A glycine at the end of a helix lay at the centre of the site on the target, a four-helix bundle protein. With no side chain, it left its backbone open to the binder, an antibody Fv. All effects described here were estimated from the interfaces of computed structures, and none was measured.

Target sequence: MPFPFEKLDVYHRALSLVDEANKLSLTLKNNVPFSMLDQMNRAALSVPLNISEGCGRWGAKDHIHFFRISRGLVFELVPLIQILQKGGFINSITYQKIYGDLQAIAQMFTGLINSLERKLPVHAT

Starting design: VH: QVQLVQSGAEVKKPGSSVKVSCKASGGSIRDLVISWVRQAPGQGLEWMGRIFTEYGMKNYAQKFQGRVTITADKSTSTAYMELSSLRSEDTAVYYCARLTYYPEYGTNALAYWGQGTLVTVSS VL: DIQMTQSPSSVSASVGDRVTITCRASQGISNSLAWYQQTPGKAPKLLIYAADRLQSGVPSRFSGSGSGTDFTLTISSLQPEDFATYYCQQTFDMPLTFGPGTKVDIK

Co-folded model of the target and the binder:
Amino acid sequence: MPFPFEKLDVYHRALSLVDEANKLSLTLKNNVPFSMLDQMNRAALSVPLNISEGCGRWGAKDHIHFFRISRGLVFELVPLIQILQKGGFINSITYQKIYGDLQAIAQMFTGLINSLERKLPVHAT
Amino acid sequence: QVQLVQSGAEVKKPGSSVKVSCKASGGSIRDLVISWVRQAPGQGLEWMGRIFTEYGMKNYAQKFQGRVTITADKSTSTAYMELSSLRSEDTAVYYCARLTYYPEYGTNALAYWGQGTLVTVSS
Amino acid sequence: DIQMTQSPSSVSASVGDRVTITCRASQGISNSLAWYQQTPGKAPKLLIYAADRLQSGVPSRFSGSGSGTDFTLTISSLQPEDFATYYCQQTFDMPLTFGPGTKVDIK
Repeated sequence: MPFPFEKLDVYHRALSLVDEANKLSLTLKNNVPFSMLDQMNRAALSVPLNISEGCGRWGAKDHIHFFRISRGLVFELVPLIQILQKGGFINSITYQKIYGDLQAIAQMFTGLINSLERKLPVHAT
Repeated sequence: QVQLVQSGAEVKKPGSSVKVSCKASGGSIRDLVISWVRQAPGQGLEWMGRIFTEYGMKNYAQKFQGRVTITADKSTSTAYMELSSLRSEDTAVYYCARLTYYPEYGTNALAYWGQGTLVTVSS
Repeated sequence: DIQMTQSPSSVSASVGDRVTITCRASQGISNSLAWYQQTPGKAPKLLIYAADRLQSGVPSRFSGSGSGTDFTLTISSLQPEDFATYYCQQTFDMPLTFGPGTKVDIK
């Protein structure tokens, strides 16, 4: 029986993002400081790890929390690739592909969060 | 309105090194991407390398790998290009230029150029 | 490395002539192409970025077109100050290579 998070399309897209970040880091190894490449790879890896952490919890609020963390990590990657493009260290085709992948993954998280929020009891304020 | 002002002409012997400076005025070099381009007498333009000074990101054309070092000093707003093991064919005008990013188009171009520095390599 | 070629290598023209210069990349570079003007003894000056976008302060008689591998710079009506050498440059992948240049001379 597969783990619950293995059934999520966003989980598999997040795994592909890790592969993209690793491949990009290898091409930039001699041109970009290790600390920046390390930050990029750690942020990318943390996306699927936070999906799985949320699925290891029993409540919808916990799922929402970890999906928000994962989406925040996707957002963190955007300025990193924009710095690379501003410097001319990645071409426009590579940039557009990764930017589009980040945007799609962020939209998937937003959809999942909204769906789970609709299932929560209304909280009186 | 960042202007790039380069150091003066130099005469060097074969086997020596030269270090050309490029000072940004009217702003900080910190957020700039500085490229180095040379032009031998009567020849075309040749890209040597660049530095994104804020992040310490740099790369060099393969032809100059191992002989060129590009650096920047944020405190003085100055970029440097050092070329070692000089040969007579390194006689050229050396330019620094700002690589400008155009986010609406996802492209770059060398929008602002220094005045050039003539380096003459002769015995 | 992406090789850039230009045609013609030189052209003789008169004031008022229409001048067309072509640039070809050895592989697709999308719109990451710039055109520069250089007069003798001076630094190059950016004319066109993103293949067809006019740099601020450049006269409207200059225009660029193309995408992918084939690009064109056009001077619609040549002026005395336009007698110079014109270079294309790809800014798509490192190293950022220039074309060999096209010299525009007075006829």

Binder residues are marked HC (heavy chain) or LC (light chain) and numbered sequentially along each chain, while unmarked residues belong to the target. At the start, HC R50 hydrogen-bonded to the backbone of that glycine, G87, and of G88 in the following loop.

The first trial, HC F52→E/Y55→D, was predicted to diminish binding sharply. In CDR-H2, HC F52 had rested against I83, K86 and G87, and HC Y55 against M36 and I83. The variant could not be placed reliably on the target. Two carboxylates probably suited this largely nonpolar patch poorly, although their effects could not be separated.

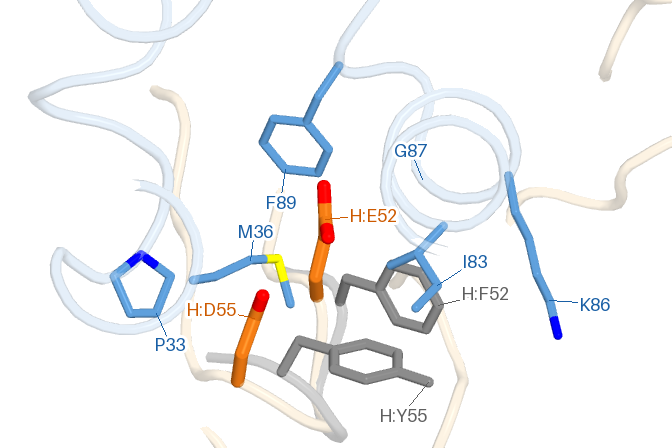
HC F52→E/Y55→D is laid onto the earlier pose near target M36, I83, K86 and G87, with old side chains gray, new ones orange and target residues blue. The close-ups each come from a single predicted structure, whose polar contacts are dashed; the text goes by what most predictions agree on, which may be fewer bonds.

HC G56→M left predicted binding essentially unchanged. This CDR-H2 glycine had only grazed N31 and P33, and methionine found no lasting partner. Nearby, HC M57 gained contact with P33 while HC N59 lost contact with N31. The starting sequence remained the working design.

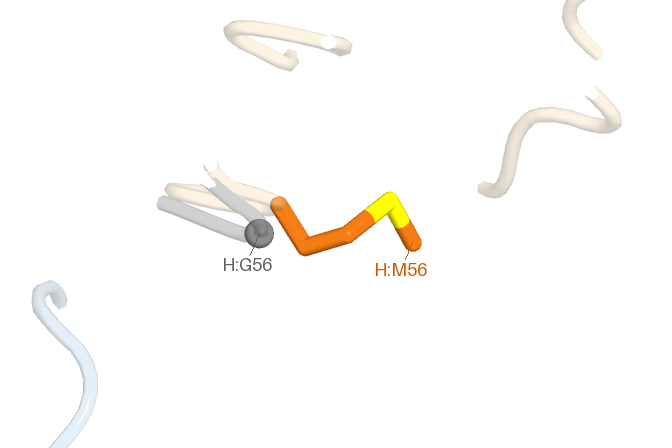
HC G56→M is shown with no target residue close enough to be drawn.

In CDR-H3, HC G106→L was predicted to boost binding. Glycine had offered only a backbone hydrogen bond to Q85. Leucine kept that bond and added packing against Y95 and Q96 on the next helix, suggesting that its nonpolar side chain covered surface previously left unused. The mutation entered the working design.

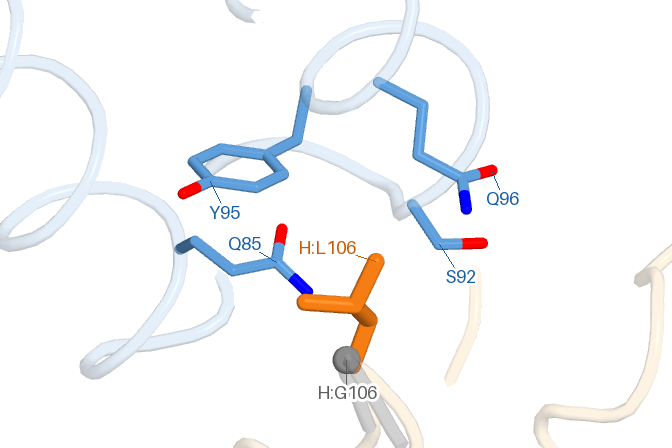
HC G106→L is shown with target Q85, S92, Y95 and Q96.

The charge reversal HC R50→E greatly diminished predicted binding. Arginine had bonded to the backbone of G87 and G88 and lain against G88 and F89, whereas glutamate merely brushed G87 and F89. Hydrogen bonds from HC K58 to N31, HC N108 to K86 and LC D93 to N91 also disappeared. A shorter, acidic side chain cannot donate hydrogen bonds to backbone carbonyls, which plausibly loosened the surrounding interface.

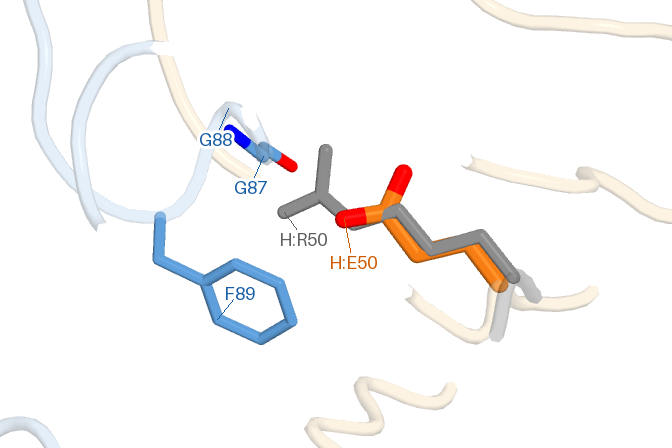
HC R50→E is shown with target G87, G88 and F89.

Together, HC Y101→N/LC F92→L were predicted to diminish binding. Asparagine lost the CDR-H3 tyrosine's packing against Q85 and K86, while leucine in CDR-L3 still met N91 and I93. HC R50 traded its bonds to G87 and G88 for one to the K86 backbone, and HC D31 and HC V33 also engaged K86. These new contacts apparently did not make up for the losses, and neither mutation could be blamed alone.

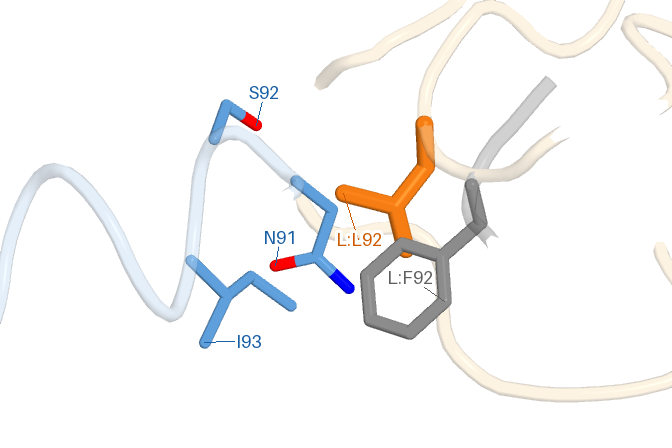
LC F92→L is shown with target N91, S92 and I93.

HC N108→L made little difference to predicted binding and was not retained. The CDR-H3 asparagine had hydrogen-bonded to the K86 backbone, while leucine only skimmed Q85, K86 and G88. That bond therefore seemed dispensable, perhaps because water could satisfy the same groups about as well.

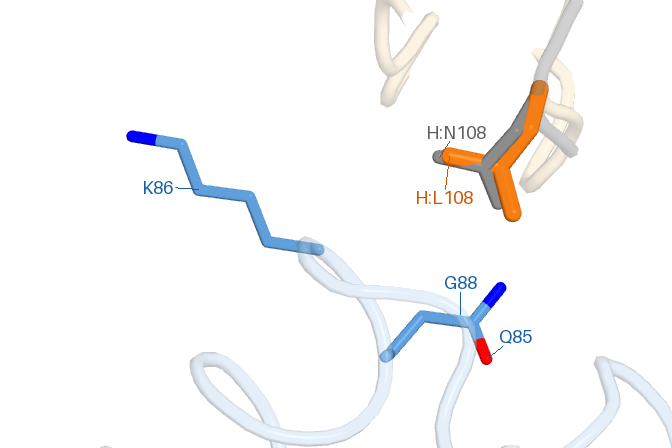
HC N108→L is shown with target Q85, K86 and G88.

The single mutation HC Y101→L was predicted to diminish binding substantially. Leucine still touched Q85 and K86, as tyrosine had, but the binder shifted and HC L106 lost its backbone bond to Q85. The flat ring may have positioned CDR-H3 in a way that a branched side chain could not.

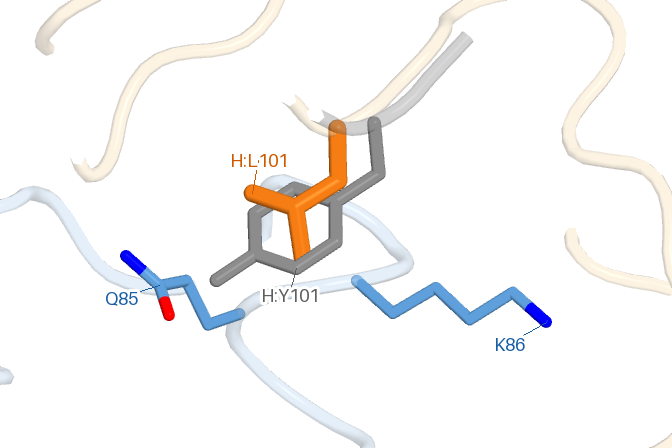
HC Y101→L is shown with target Q85 and K86.

Predicted binding was greatly diminished by HC K58→T/LC M94→L. In CDR-H2, threonine preserved the backbone-to-backbone bond with N31 but lost a further bond to that residue. In CDR-L3, leucine contacted F89 as methionine had. HC N108 lost its bond to K86, while HC F52, HC M57 and HC L106 gained packing against I83, P33 and S92, respectively. These mixed changes did not explain so large a loss.

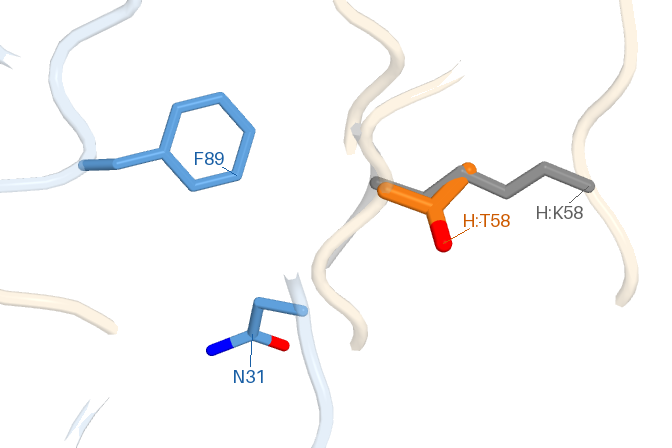
HC K58→T is shown with target N31 and F89.

The next trial, HC R50→Y/Y101→G, was predicted to diminish binding severely. It removed both the arginine that held the G87 and G88 backbone and the ring that lay against Q85 and K86. No dependable binding arrangement emerged, so the new contacts were unknown, and either mutation could have been responsible.

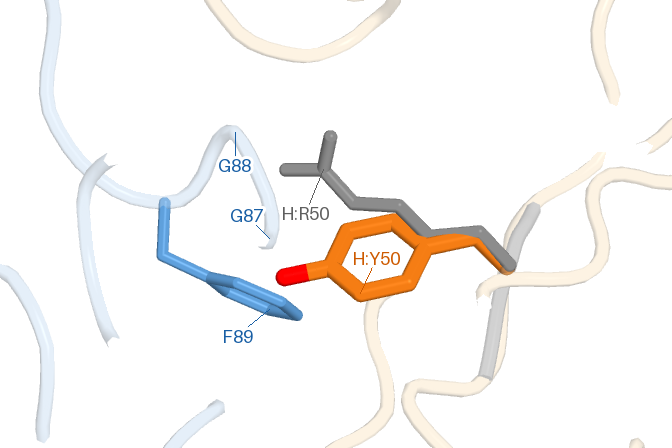
HC R50→Y is laid onto the earlier pose beside target G87, G88 and F89.

With HC F52→L/L106→K, predicted binding diminished steeply. HC F52 had covered K86 and G87, and HC L106 had bonded to Q85 and leaned on Y95 and Q96. The variant's position on the target was uncertain. Losing an aromatic face and placing a charge at a packing position were both plausible causes.

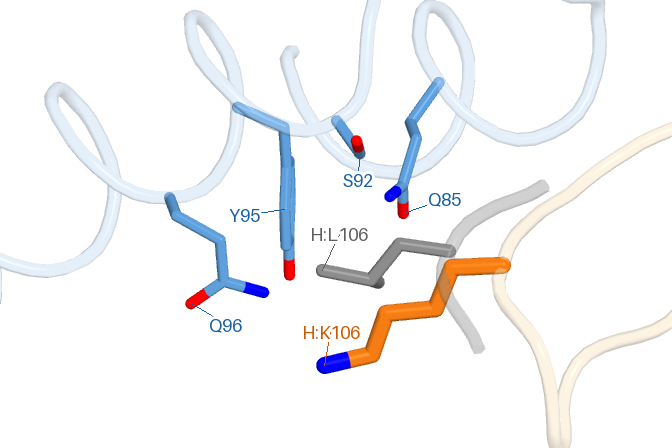
HC L106→K is shown with target Q85, S92, Y95 and Q96.

HC F52→W/Y101→N was predicted to diminish binding markedly. The original rings had together spanned Q85 to G87, and their replacements gave no trustworthy complex. Because HC Y101→N had cost less when paired with LC F92→L, the bulky tryptophan may have added crowding near G87, but no trial isolated it.

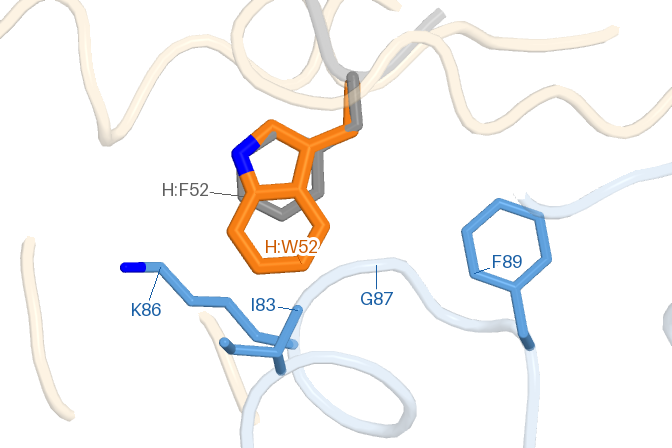
HC F52→W is shown with target I83, K86, G87 and F89.

On its own, HC Y101→R sharply diminished predicted binding. Tyrosine had lain against Q85 and K86, whereas the arginine variant could not be positioned with confidence. Repulsion from K86 was possible, but since uncharged leucine also fared badly, loss of the tyrosine's shape was the more general inference.

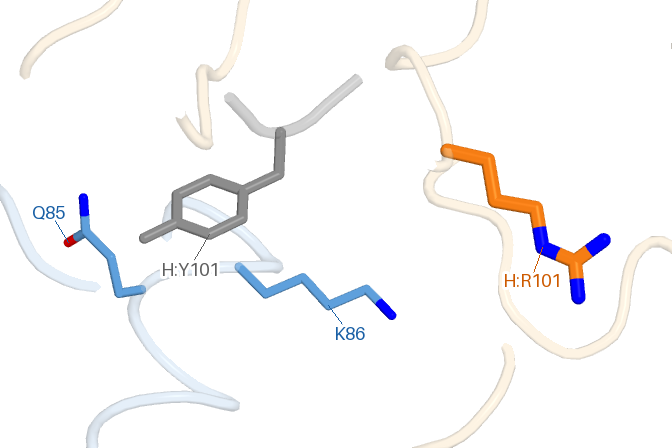
HC Y101→R is laid onto the earlier pose beside target Q85 and K86.

The pair HC R30→S/L99→M was predicted to boost binding. Neither arginine nor serine made lasting target contact from CDR-H1, and methionine in CDR-H3 gave up leucine's faint touch on G87. The only added contact was between HC L106 and S92. An indirect adjustment of the loops was possible, but the contacts did not clearly explain the gain or assign it to either mutation. Both joined the working design.

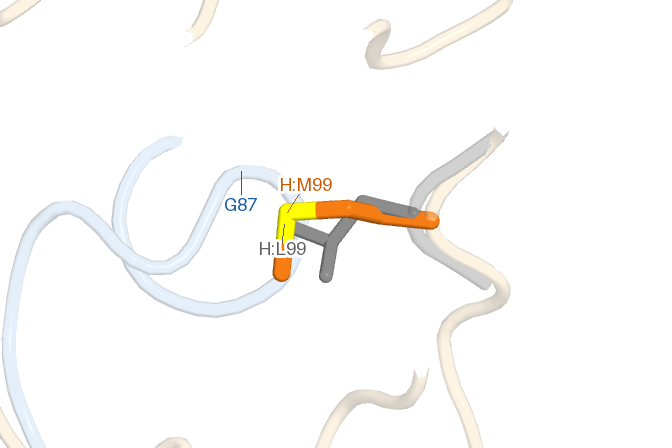
HC L99→M is shown with target G87.

Predicted binding held about level with HC G56→D, which was not carried forward. Aspartate, like glycine, made only glancing contact with N31 and P33, although HC F52 now reached I83 and HC M57 reached M36. As with methionine earlier, this peripheral position appeared tolerant of substitution.

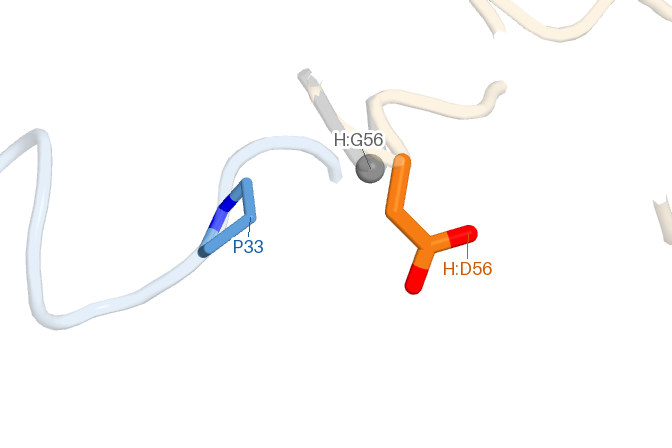
HC G56→D is shown with target P33.

HC L106→N was predicted to diminish binding greatly. Asparagine kept the backbone bond to Q85 and the contact with Y95, but lost leucine's packing against S92 and Q96. The two side chains are similar in size, so the likely cost was a polar amide partly buried without a hydrogen bond of its own to the target.

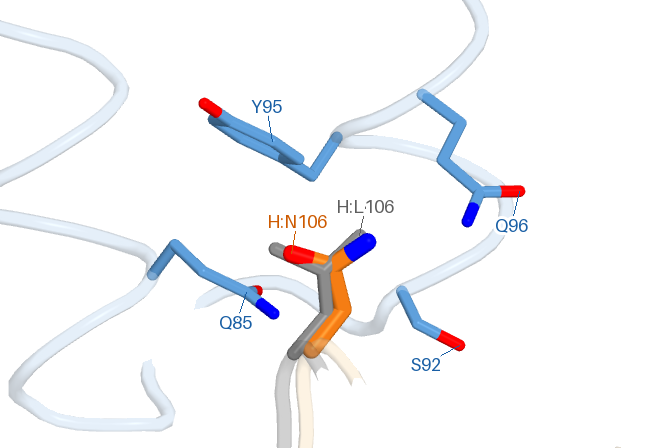
HC L106→N is shown with target Q85, S92, Y95 and Q96.

The reversion HC L106→G diminished predicted binding. The bond to Q85 survived, but packing against S92, Y95 and Q96 vanished, supporting the leucine side chain as the source of the earlier gain. Glycine cost less than asparagine, suggesting that an empty space was tolerated better than a mismatched polar group.

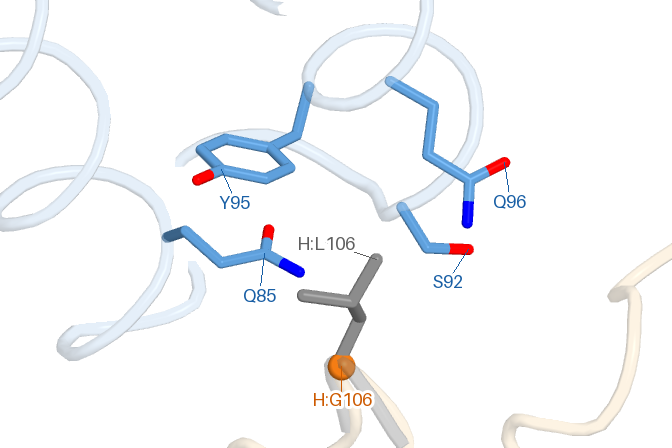
HC L106→G is shown with target Q85, S92, Y95 and Q96.

In CDR-L3, LC F92→I was predicted to diminish binding. Isoleucine met N91 and I93 as phenylalanine had, yet HC R50 lost its bond to the G87 backbone. That bond had also broken in the variant containing LC F92→L, so the ring may have helped to align the binder over the glycines.

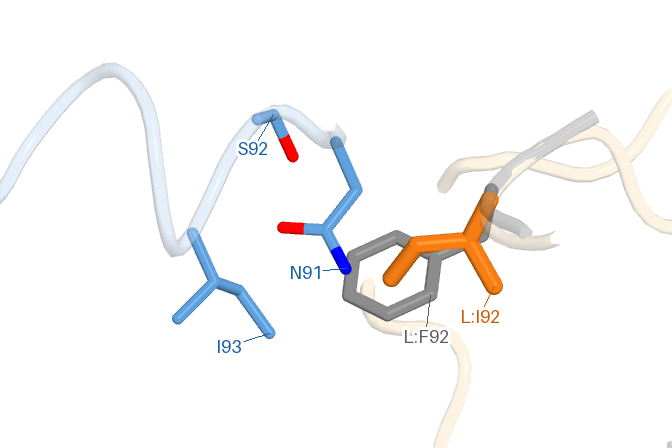
LC F92→I is shown with target N91, S92 and I93.

The best design overall carried HC R30→S/L99→M/G106→L. These mutations together were predicted to boost binding greatly over the start, and the interface was modelled with moderate confidence.

Final design: VH: QVQLVQSGAEVKKPGSSVKVSCKASGGSISDLVISWVRQAPGQGLEWMGRIFTEYGMKNYAQKFQGRVTITADKSTSTAYMELSSLRSEDTAVYYCARMTYYPEYLTNALAYWGQGTLVTVSS VL: DIQMTQSPSSVSASVGDRVTITCRASQGISNSLAWYQQTPGKAPKLLIYAADRLQSGVPSRFSGSGSGTDFTLTISSLQPEDFATYYCQQTFDMPLTFGPGTKVDIK

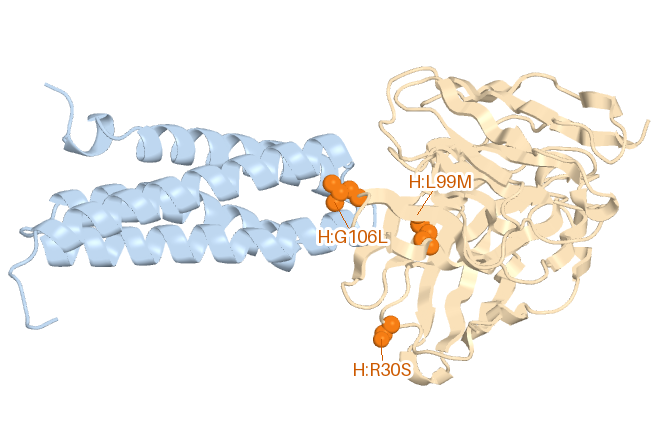
The final complex is shown with the target pale blue, the binder pale orange and side chains that differ from the start as orange spheres.

The predictions favored a binder that held the exposed backbone of G87 and G88 with a long hydrogen-bond donor, HC R50, and surrounded it with aromatic rings. Single mutations supported HC Y101 against Q85 and K86, and LC F92 against N91 and I93. Support for HC F52 over K86 and G87, and HC Y55 against M36 and I83, came only from paired mutations. At HC position 106, nonpolar leucine was preferred, combining a backbone bond to Q85 with packing against S92, Y95 and Q96. HC M57 on the hydrophobic patch around L84 and F89, HC N59 beside N31 and LC D93 bonded to N91 also formed part of the interface but were never varied.

The predictions disfavored acidic replacements for HC R50 or the CDR-H2 rings, aliphatic substitutes for HC Y101 or LC F92, a polar or absent side chain at HC position 106, and the pair HC K58→T/LC M94→L. HC G56 and HC N108 accepted the substitutions tried, without predicted benefit.